# Reading an antibody interface with a YbhB/YbcL family protein

The target was a bacterial Raf kinase inhibitor-like protein of the YbhB/YbcL family: MTISSPAFQHNQSIPPKYTCDGANINPPLTISDVPEDGKSLVLIHDDPDAPVGLWIHWLLWNIDPKTTEIPENSIPKGAVEGTTSWKRTGYGGPCPPDGQHRYFFKLYTLDTKLDLPASTEKDELETAMKDSILAKAELIGLYKRR

The starting binder was an antibody Fv: VH: QVQLQESGPGLVKPSETLSLTCTVSGFSVSKDYWHWVRQAPGKGLEWLGVILDDGITYYNTPFTSRLTISVDTSKNQFSLKLSSVTAADTAVYYCARVDDDIQYHWGQGTLVTVSS VL: EIVLTQSPDFQSVTPKEKVTITCRASQSVEFILHWYQQKPDQSPKLLIKHANELQSGIPSRFSGSGSGTDFTLTINSLEAEDAATYYCQQSYQRPLTFGQGTKLEIK

Modelled complex:
Amino acid sequence: MTISSPAFQHNQSIPPKYTCDGANINPPLTISDVPEDGKSLVLIHDDPDAPVGLWIHWLLWNIDPKTTEIPENSIPKGAVEGTTSWKRTGYGGPCPPDGQHRYFFKLYTLDTKLDLPASTEKDELETAMKDSILAKAELIGLYKRR
Amino acid sequence: QVQLQESGPGLVKPSETLSLTCTVSGFSVSKDYWHWVRQAPGKGLEWLGVILDDGITYYNTPFTSRLTISVDTSKNQFSLKLSSVTAADTAVYYCARVDDDIQYHWGQGTLVTVSS
Amino acid sequence: EIVLTQSPDFQSVTPKEKVTITCRASQSVEFILHWYQQKPDQSPKLLIKHANELQSGIPSRFSGSGSGTDFTLTINSLEAEDAATYYCQQSYQRPLTFGQGTKLEIK
Repeated sequence: MTISSPAFQHNQSIPPKYTCDGANINPPLTISDVPEDGKSLVLIHDDPDAPVGLWIHWLLWNIDPKTTEIPENSIPKGAVEGTTSWKRTGYGGPCPPDGQHRYFFKLYTLDTKLDLPASTEKDELETAMKDSILAKAELIGLYKRR
Repeated sequence: QVQLQESGPGLVKPSETLSLTCTVSGFSVSKDYWHWVRQAPGKGLEWLGVILDDGITYYNTPFTSRLTISVDTSKNQFSLKLSSVTAADTAVYYCARVDDDIQYHWGQGTLVTVSS
Repeated sequence: EIVLTQSPDFQSVTPKEKVTITCRASQSVEFILHWYQQKPDQSPKLLIKHANELQSGIPSRFSGSGSGTDFTLTINSLEAEDAATYYCQQSYQRPLTFGQGTKLEIK
């Protein structure tokens, strides 16, 4: 299973369009080689380099396992957006206070769908996923404020 | 040349509010993230909470009902208030700035004793 | 919340020995675990971030390894100045938590 972006390469800079220095919308994502027995996908976008602890930028679950593209500024049909570290739903772009941070797009294939409300945060989501993960992939983008 | 200095009463009575101030020199308190950590005598480090540059706070679970962290940008200070204290709150209290390299820039620490 | 359990709590050590300190997390913290050294009456000092990234100015005898739930701090060829208390700390999720500490003393 692979996750990539037409807007930036793995371990390369995320264009400002998808950050707090630009339009602050999700980048386009491409998904391939999802396990045939997958029932749903989960996307977790986070920053492990945040000095306050891991910062959650975007949470999505119940993504259709046949999804091959997530266009910019969009959510997949049927997906639920969870509550980020800003205490709101929806994508929040890279906005490092200082220096260059790594921004992870973590993709999981699950053998089930999840029955969780949008108020769900990352910790509850991970607990619900724990025994259902069939595959994992990641895409890393870099960003430094201009 | 970032310097942090804790100030406040060294003795607080049980059931009262512990109040500490951290004065920041050489860096703006309106930027970055400001933590409080404590260490009871002979014990380990305990993270209390953080205030972000946009005013969002995160507190350690046992303290969510008793702890307030705030910023005064005009004085370049941030502060801690811990209500309803008991002897278990006796500790050295550190203020800290944590940079992007997860480096703590610690204050000197101040002992607060909770006793009648 | 994530509990970090260190082992041992205390160790008396001879200079030039290899010392190993472990930290076990109650759930995965991936690689987001850090090691601190605290000498008496001093503030803690960061040794290693993200499991294995040695900080600038820290002697190369210090190293870290591990991921997930099991982490190790290693001191190769202990020096007398390494007598201190060592803490692991995770920043994988809030609240941030520290291990209970490991005190090293020189024999």

Binder residues carry the prefix HC (heavy chain) or LC (light chain), and residues without one belong to the target. Numbering is sequential along each chain rather than by an antibody scheme. Every structure and every effect on binding came from computational prediction, not from measurement.

The site centred on a largely nonpolar target loop, P48 to L54, and the adjoining W55. HC Y33, HC L52 and HC V98 gathered around P51 and V52, while LC I32 lay against P48 and L54. The light chain also reached a charged patch, comprising K106 on a strand and the helical residues K122, D123 and E126.

## 1. LC S91G

When LC S91G was introduced into the starting design, predicted binding improved greatly. This CDR-L3 position made a backbone-to-backbone hydrogen bond with L54 both before and after, and neighbouring LC Y92 gained packing against E126. Glycine has no side chain and permits more backbone conformations, which may have let the loop settle more comfortably. The substitution was carried forward.

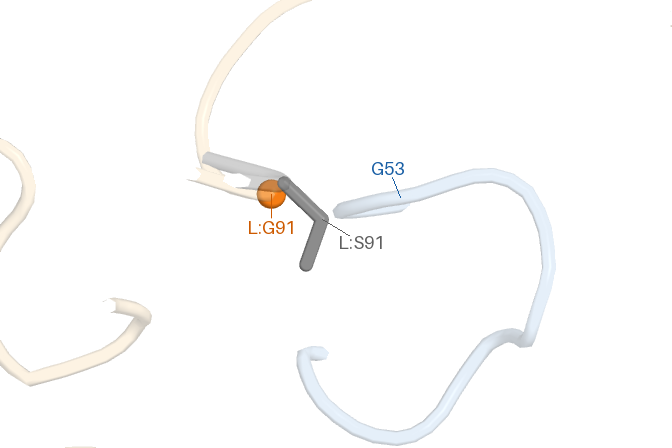
LC S91G near target G53, with the old side chain in gray, the new residue in orange and the target in blue. Dashes in these pictures mark polar contacts in a single prediction; the text counts only contacts that most of the models share.

## 2. HC Y58K

If we introduced HC Y58K, what we saw in the prediction was far looser binding. The CDR-H2 tyrosine had rested against K87 and hydrogen-bonded to the backbone of S85. The mutant could not be placed reliably on the target, so its contacts were unknown. Losing the ring and bringing a positive charge near K87 were both plausible costs.

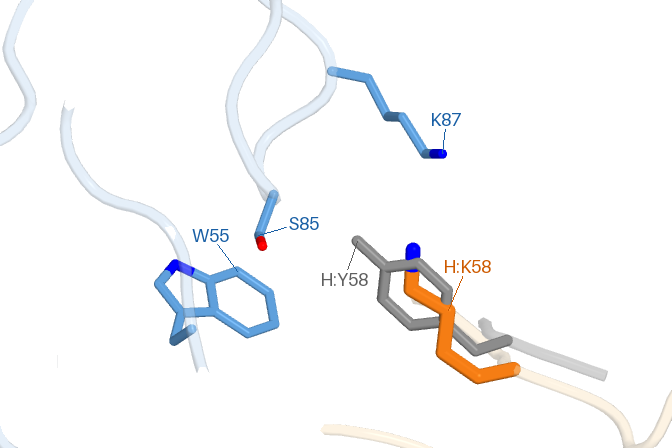
HC Y58K with target W55, S85 and K87.

## 3. LC Y92W

Our read on LC Y92W was a probable loss in predicted affinity. In CDR-L3, tryptophan still met L54 and K122 but lacked tyrosine's packing and hydrogen bond with E126. Elsewhere, HC H35 gained contact with V52. The larger ring apparently could not replace what the phenol offered the glutamate.

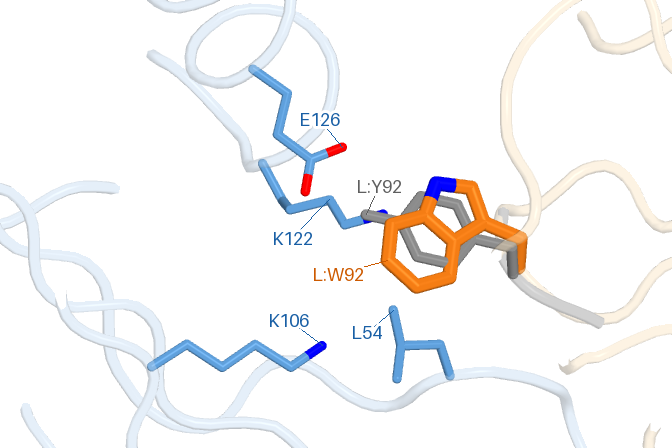
LC Y92W with target L54, K106, K122 and E126.

## 4. HC Y58F

Under HC Y58F, predicted affinity went up. Removing the hydroxyl gave up the hydrogen bond to the S85 backbone, and the ring now lay against W55 instead of K87. Taken with the lysine mutant, this suggested that the aromatic ring was the useful part, well suited to a tryptophan neighbour. HC Y58F joined LC S91G in the best design so far.

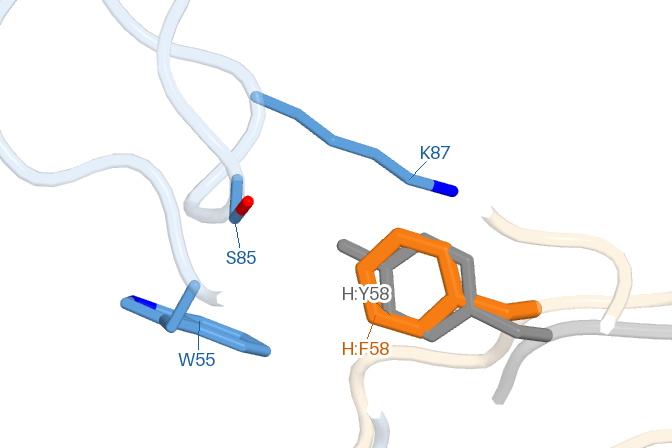
HC Y58F with target W55, S85 and K87.

## 5. HC V98L

The predicted effect of HC V98L on binding, judged against the best design so far, was a large reduction. Both side chains touched P51 from CDR-H3, but their surroundings differed. HC Y33 lost contact with P51, and LC H50 lost its hydrogen bond to the P48 backbone, while HC I102 gained packing with P51 and LC R94 with V52. The extra carbon probably disturbed a snug fit around the proline.

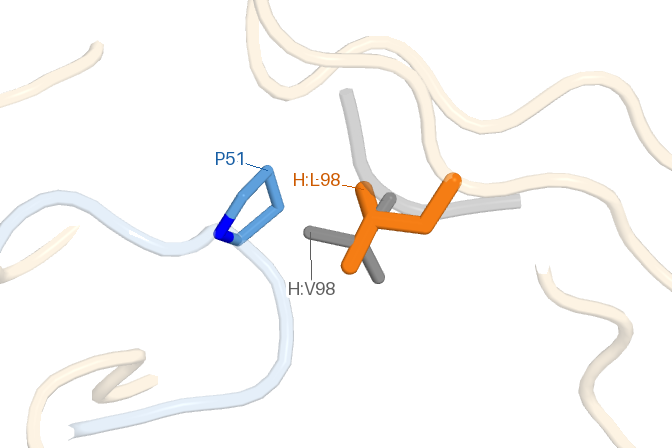
HC V98L beside target P51.

## 6. HC Y33I/T57V/V98Q

When HC Y33I/T57V/V98Q was introduced, modelled binding declined. In CDR-H1, isoleucine retained P51 and V52 but no longer reached P97. HC position 57, in CDR-H2, had no lasting target contact in either form. HC Q98 stayed against P51 and added a hydrogen bond to its backbone, while LC R94 lost one to the G53 backbone. The decline could not be assigned to any single substitution.

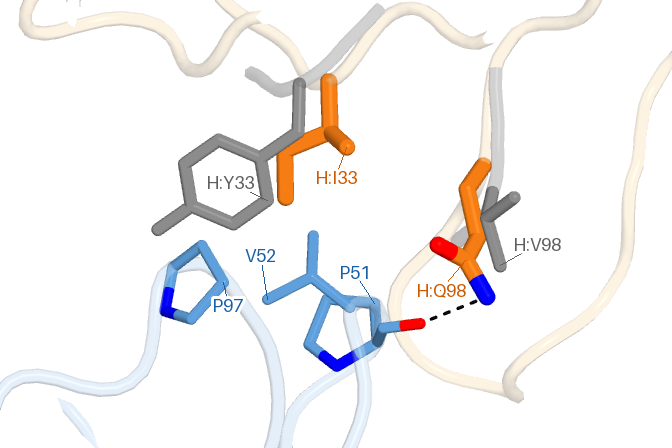
HC Y33I/V98Q with target P51, V52 and P97.

## 7. HC V98F

If we introduced HC V98F, the prediction was much looser binding. Valine had sat against P51, whereas the phenylalanine mutant gave no trustworthy model of the complex. As with leucine, the likely difficulty was too much bulk beside the target loop.

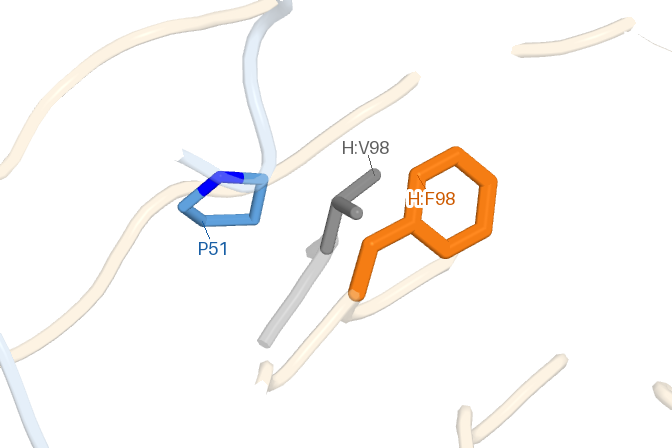
HC V98F beside target P51.

## 8. HC D53Y

Our read on HC D53Y was that computed affinity probably fell. The CDR-H2 aspartate had made no persistent contact with the target, and tyrosine only grazed P97. These contacts did not explain the loss.

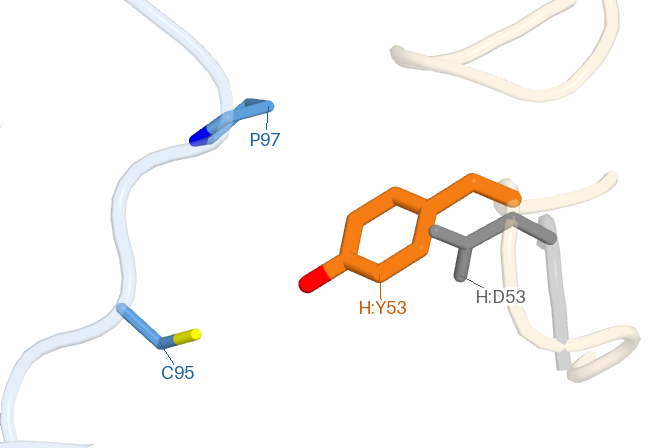
HC D53Y with target C95 and P97.

## 9. LC Y92H

Under LC Y92H, expected affinity went down. Histidine preserved the L54 contact and the hydrogen bond to K122, but no longer engaged E126. LC F31 also lost contact with R102. Elsewhere, HC R97 formed a salt bridge with D98, while like charges drew close: HC D32 to D98, and LC E30 to D46. As with tryptophan, losing tyrosine's fit to E126 may have contributed.

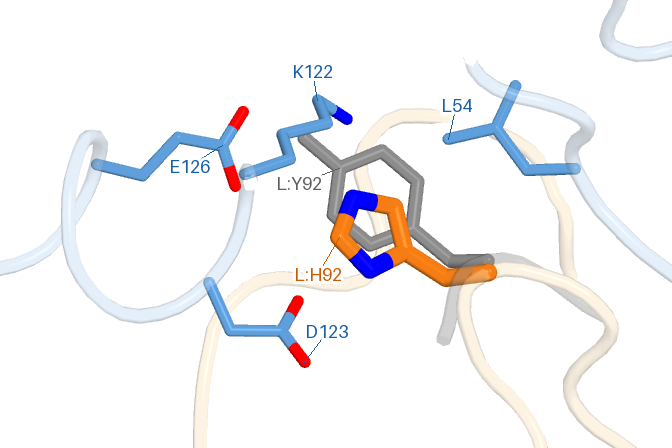
LC Y92H with target L54, K122, D123 and E126.

## 10. HC I102G

The computed effect of HC I102G, relative to the best design so far, was a steep drop in binding. This CDR-H3 isoleucine had only brushed D49, A50 and P51, yet without it the binding arrangement became uncertain. Such light contacts hardly explained the result. The side chain may have supported the shape of CDR-H3, which glycine would make more flexible.

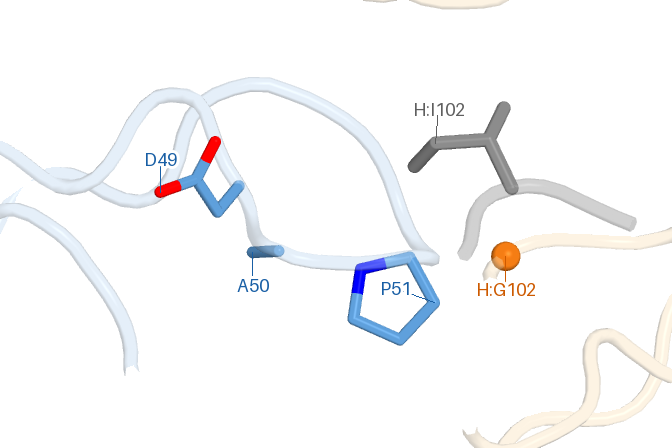
HC I102G, laid onto the earlier design's pose, with target D49, A50 and P51.

## 11. LC Y92R

If we introduced LC Y92R, we saw far weaker predicted binding. Arginine lay against L54 and K122 and formed salt bridges with D123 and E126, but it also placed its positive charge beside K122. LC F31 lost its packing with F104, as did LC Q93 with D123. On this patch of mixed charge, repulsion and poorer fit seemingly outweighed the new salt bridges.

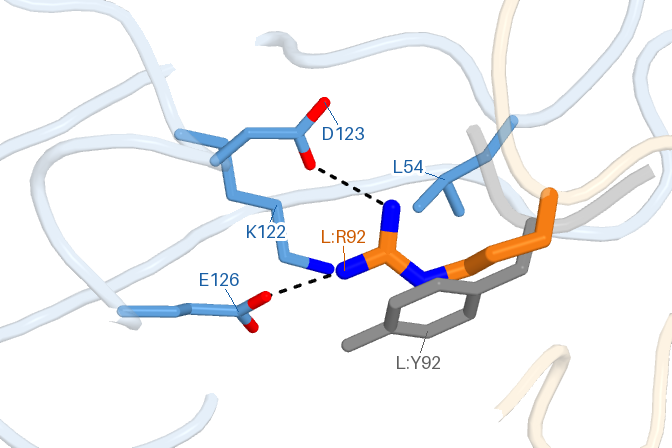
LC Y92R with target L54, K122, D123 and E126.

## 12. LC E30D

Our read on LC E30D was a likely loss in modelled affinity. The shorter acid in CDR-L1 kept the salt bridge to K106, but LC F31 lost contact with R102, and LC Y92 lost its hydrogen bond to K122. Glutamate's extra length may have allowed the charges to pair without displacing nearby residues.

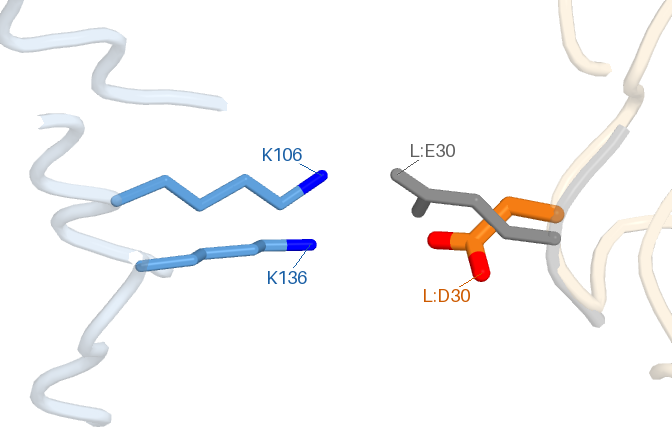
LC E30D with target K106 and K136.

## 13. HC I56M/LC Q93S/LC R94K

Under HC I56M/LC Q93S/LC R94K, predicted affinity rose. In CDR-H2, the flexible methionine settled against W86, which isoleucine had only skimmed. In CDR-L3, serine kept a hydrogen bond to D123 without glutamine's packing. LC R94 had hydrogen-bonded to S85 and the backbone of V52, G53 and L54; lysine kept only the V52 bond and also rested against that residue. LC Y92 lost a hydrogen bond to K122.

Added nonpolar contact may have outweighed the lost hydrogen bonds, but no substitution was tested alone. All three were carried forward.

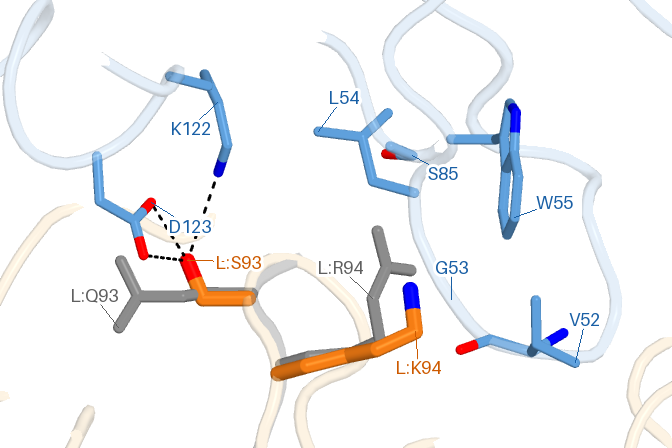
LC Q93S/R94K with target V52 to W55, S85, K122 and D123.

## 14. LC F31M

The predicted effect of LC F31M, judged against the best design so far, was reduced binding. The CDR-L1 phenylalanine had nestled among P48, R102 and F104, whereas methionine found no stable contact. A flat, rigid ring probably suited these proline, arginine and aromatic surfaces better than a flexible chain. HC D100 also came close to the similarly charged D98.

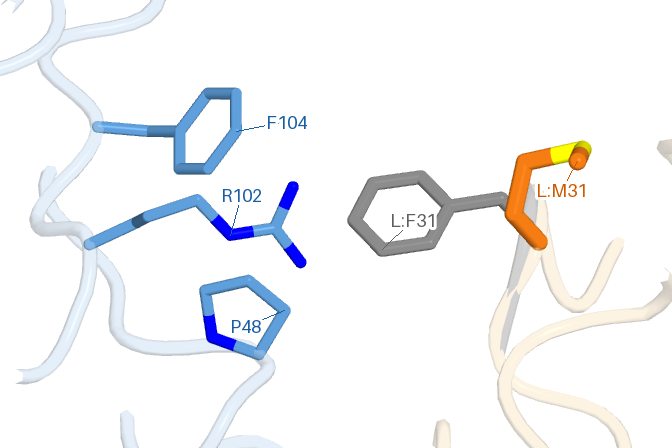
LC F31M with target P48, R102 and F104.

## 15. LC H50V

When LC H50V was introduced, computed binding declined sharply. The CDR-L2 histidine had hydrogen-bonded to the P48 backbone, while valine made no consistent target contact. Its short, nonpolar side chain could not donate that bond, which probably removed an anchor on the target loop.

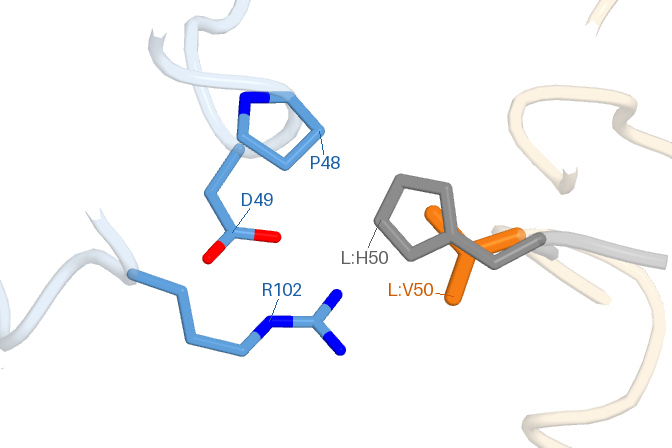
LC H50V with target P48, D49 and R102.

## The final design and what the target wants

The best design overall was mutant 13, carrying HC I56M/Y58F and LC S91G/Q93S/R94K. Its interface was modelled with confidence, and its predicted binding was far better than that of the starting design.

Its sequence was: VH: QVQLQESGPGLVKPSETLSLTCTVSGFSVSKDYWHWVRQAPGKGLEWLGVILDDGMTFYNTPFTSRLTISVDTSKNQFSLKLSSVTAADTAVYYCARVDDDIQYHWGQGTLVTVSS VL: EIVLTQSPDFQSVTPKEKVTITCRASQSVEFILHWYQQKPDQSPKLLIKHANELQSGIPSRFSGSGSGTDFTLTINSLEAEDAATYYCQQGYSKPLTFGQGTKLEIK

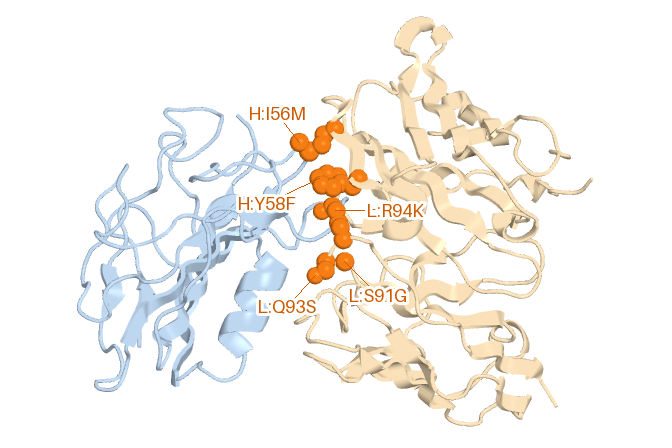
The final complex, with the target pale blue, the binder pale orange and the side chains that differ from the start as orange spheres.

The predictions favored a close fit around the target's P48 to W55 stretch. That meant a compact valine at HC 98, glycine at LC 91, a hydrogen-bonding histidine at LC 50, and phenylalanine rings at HC 58 and LC 31. HC Y33, HC L52 and LC I32 added nonpolar contact, though none was varied alone. At the charged patch, the predictions preferred tyrosine at LC 92, spanning L54 and E126, and glutamate at LC 30, which paired with K106 and K136 in the final design. HC M56, LC S93 and LC K94 were favored as a group.

The changes predicted to cost most were a bulkier hydrophobic residue at HC 98, positive charge at HC 58 or LC 92, valine at LC 50 and glycine at HC 102. A new salt bridge or hydrogen bond was no guarantee of a predicted gain, and the neighbouring contacts deserved as much attention as the substituted residue.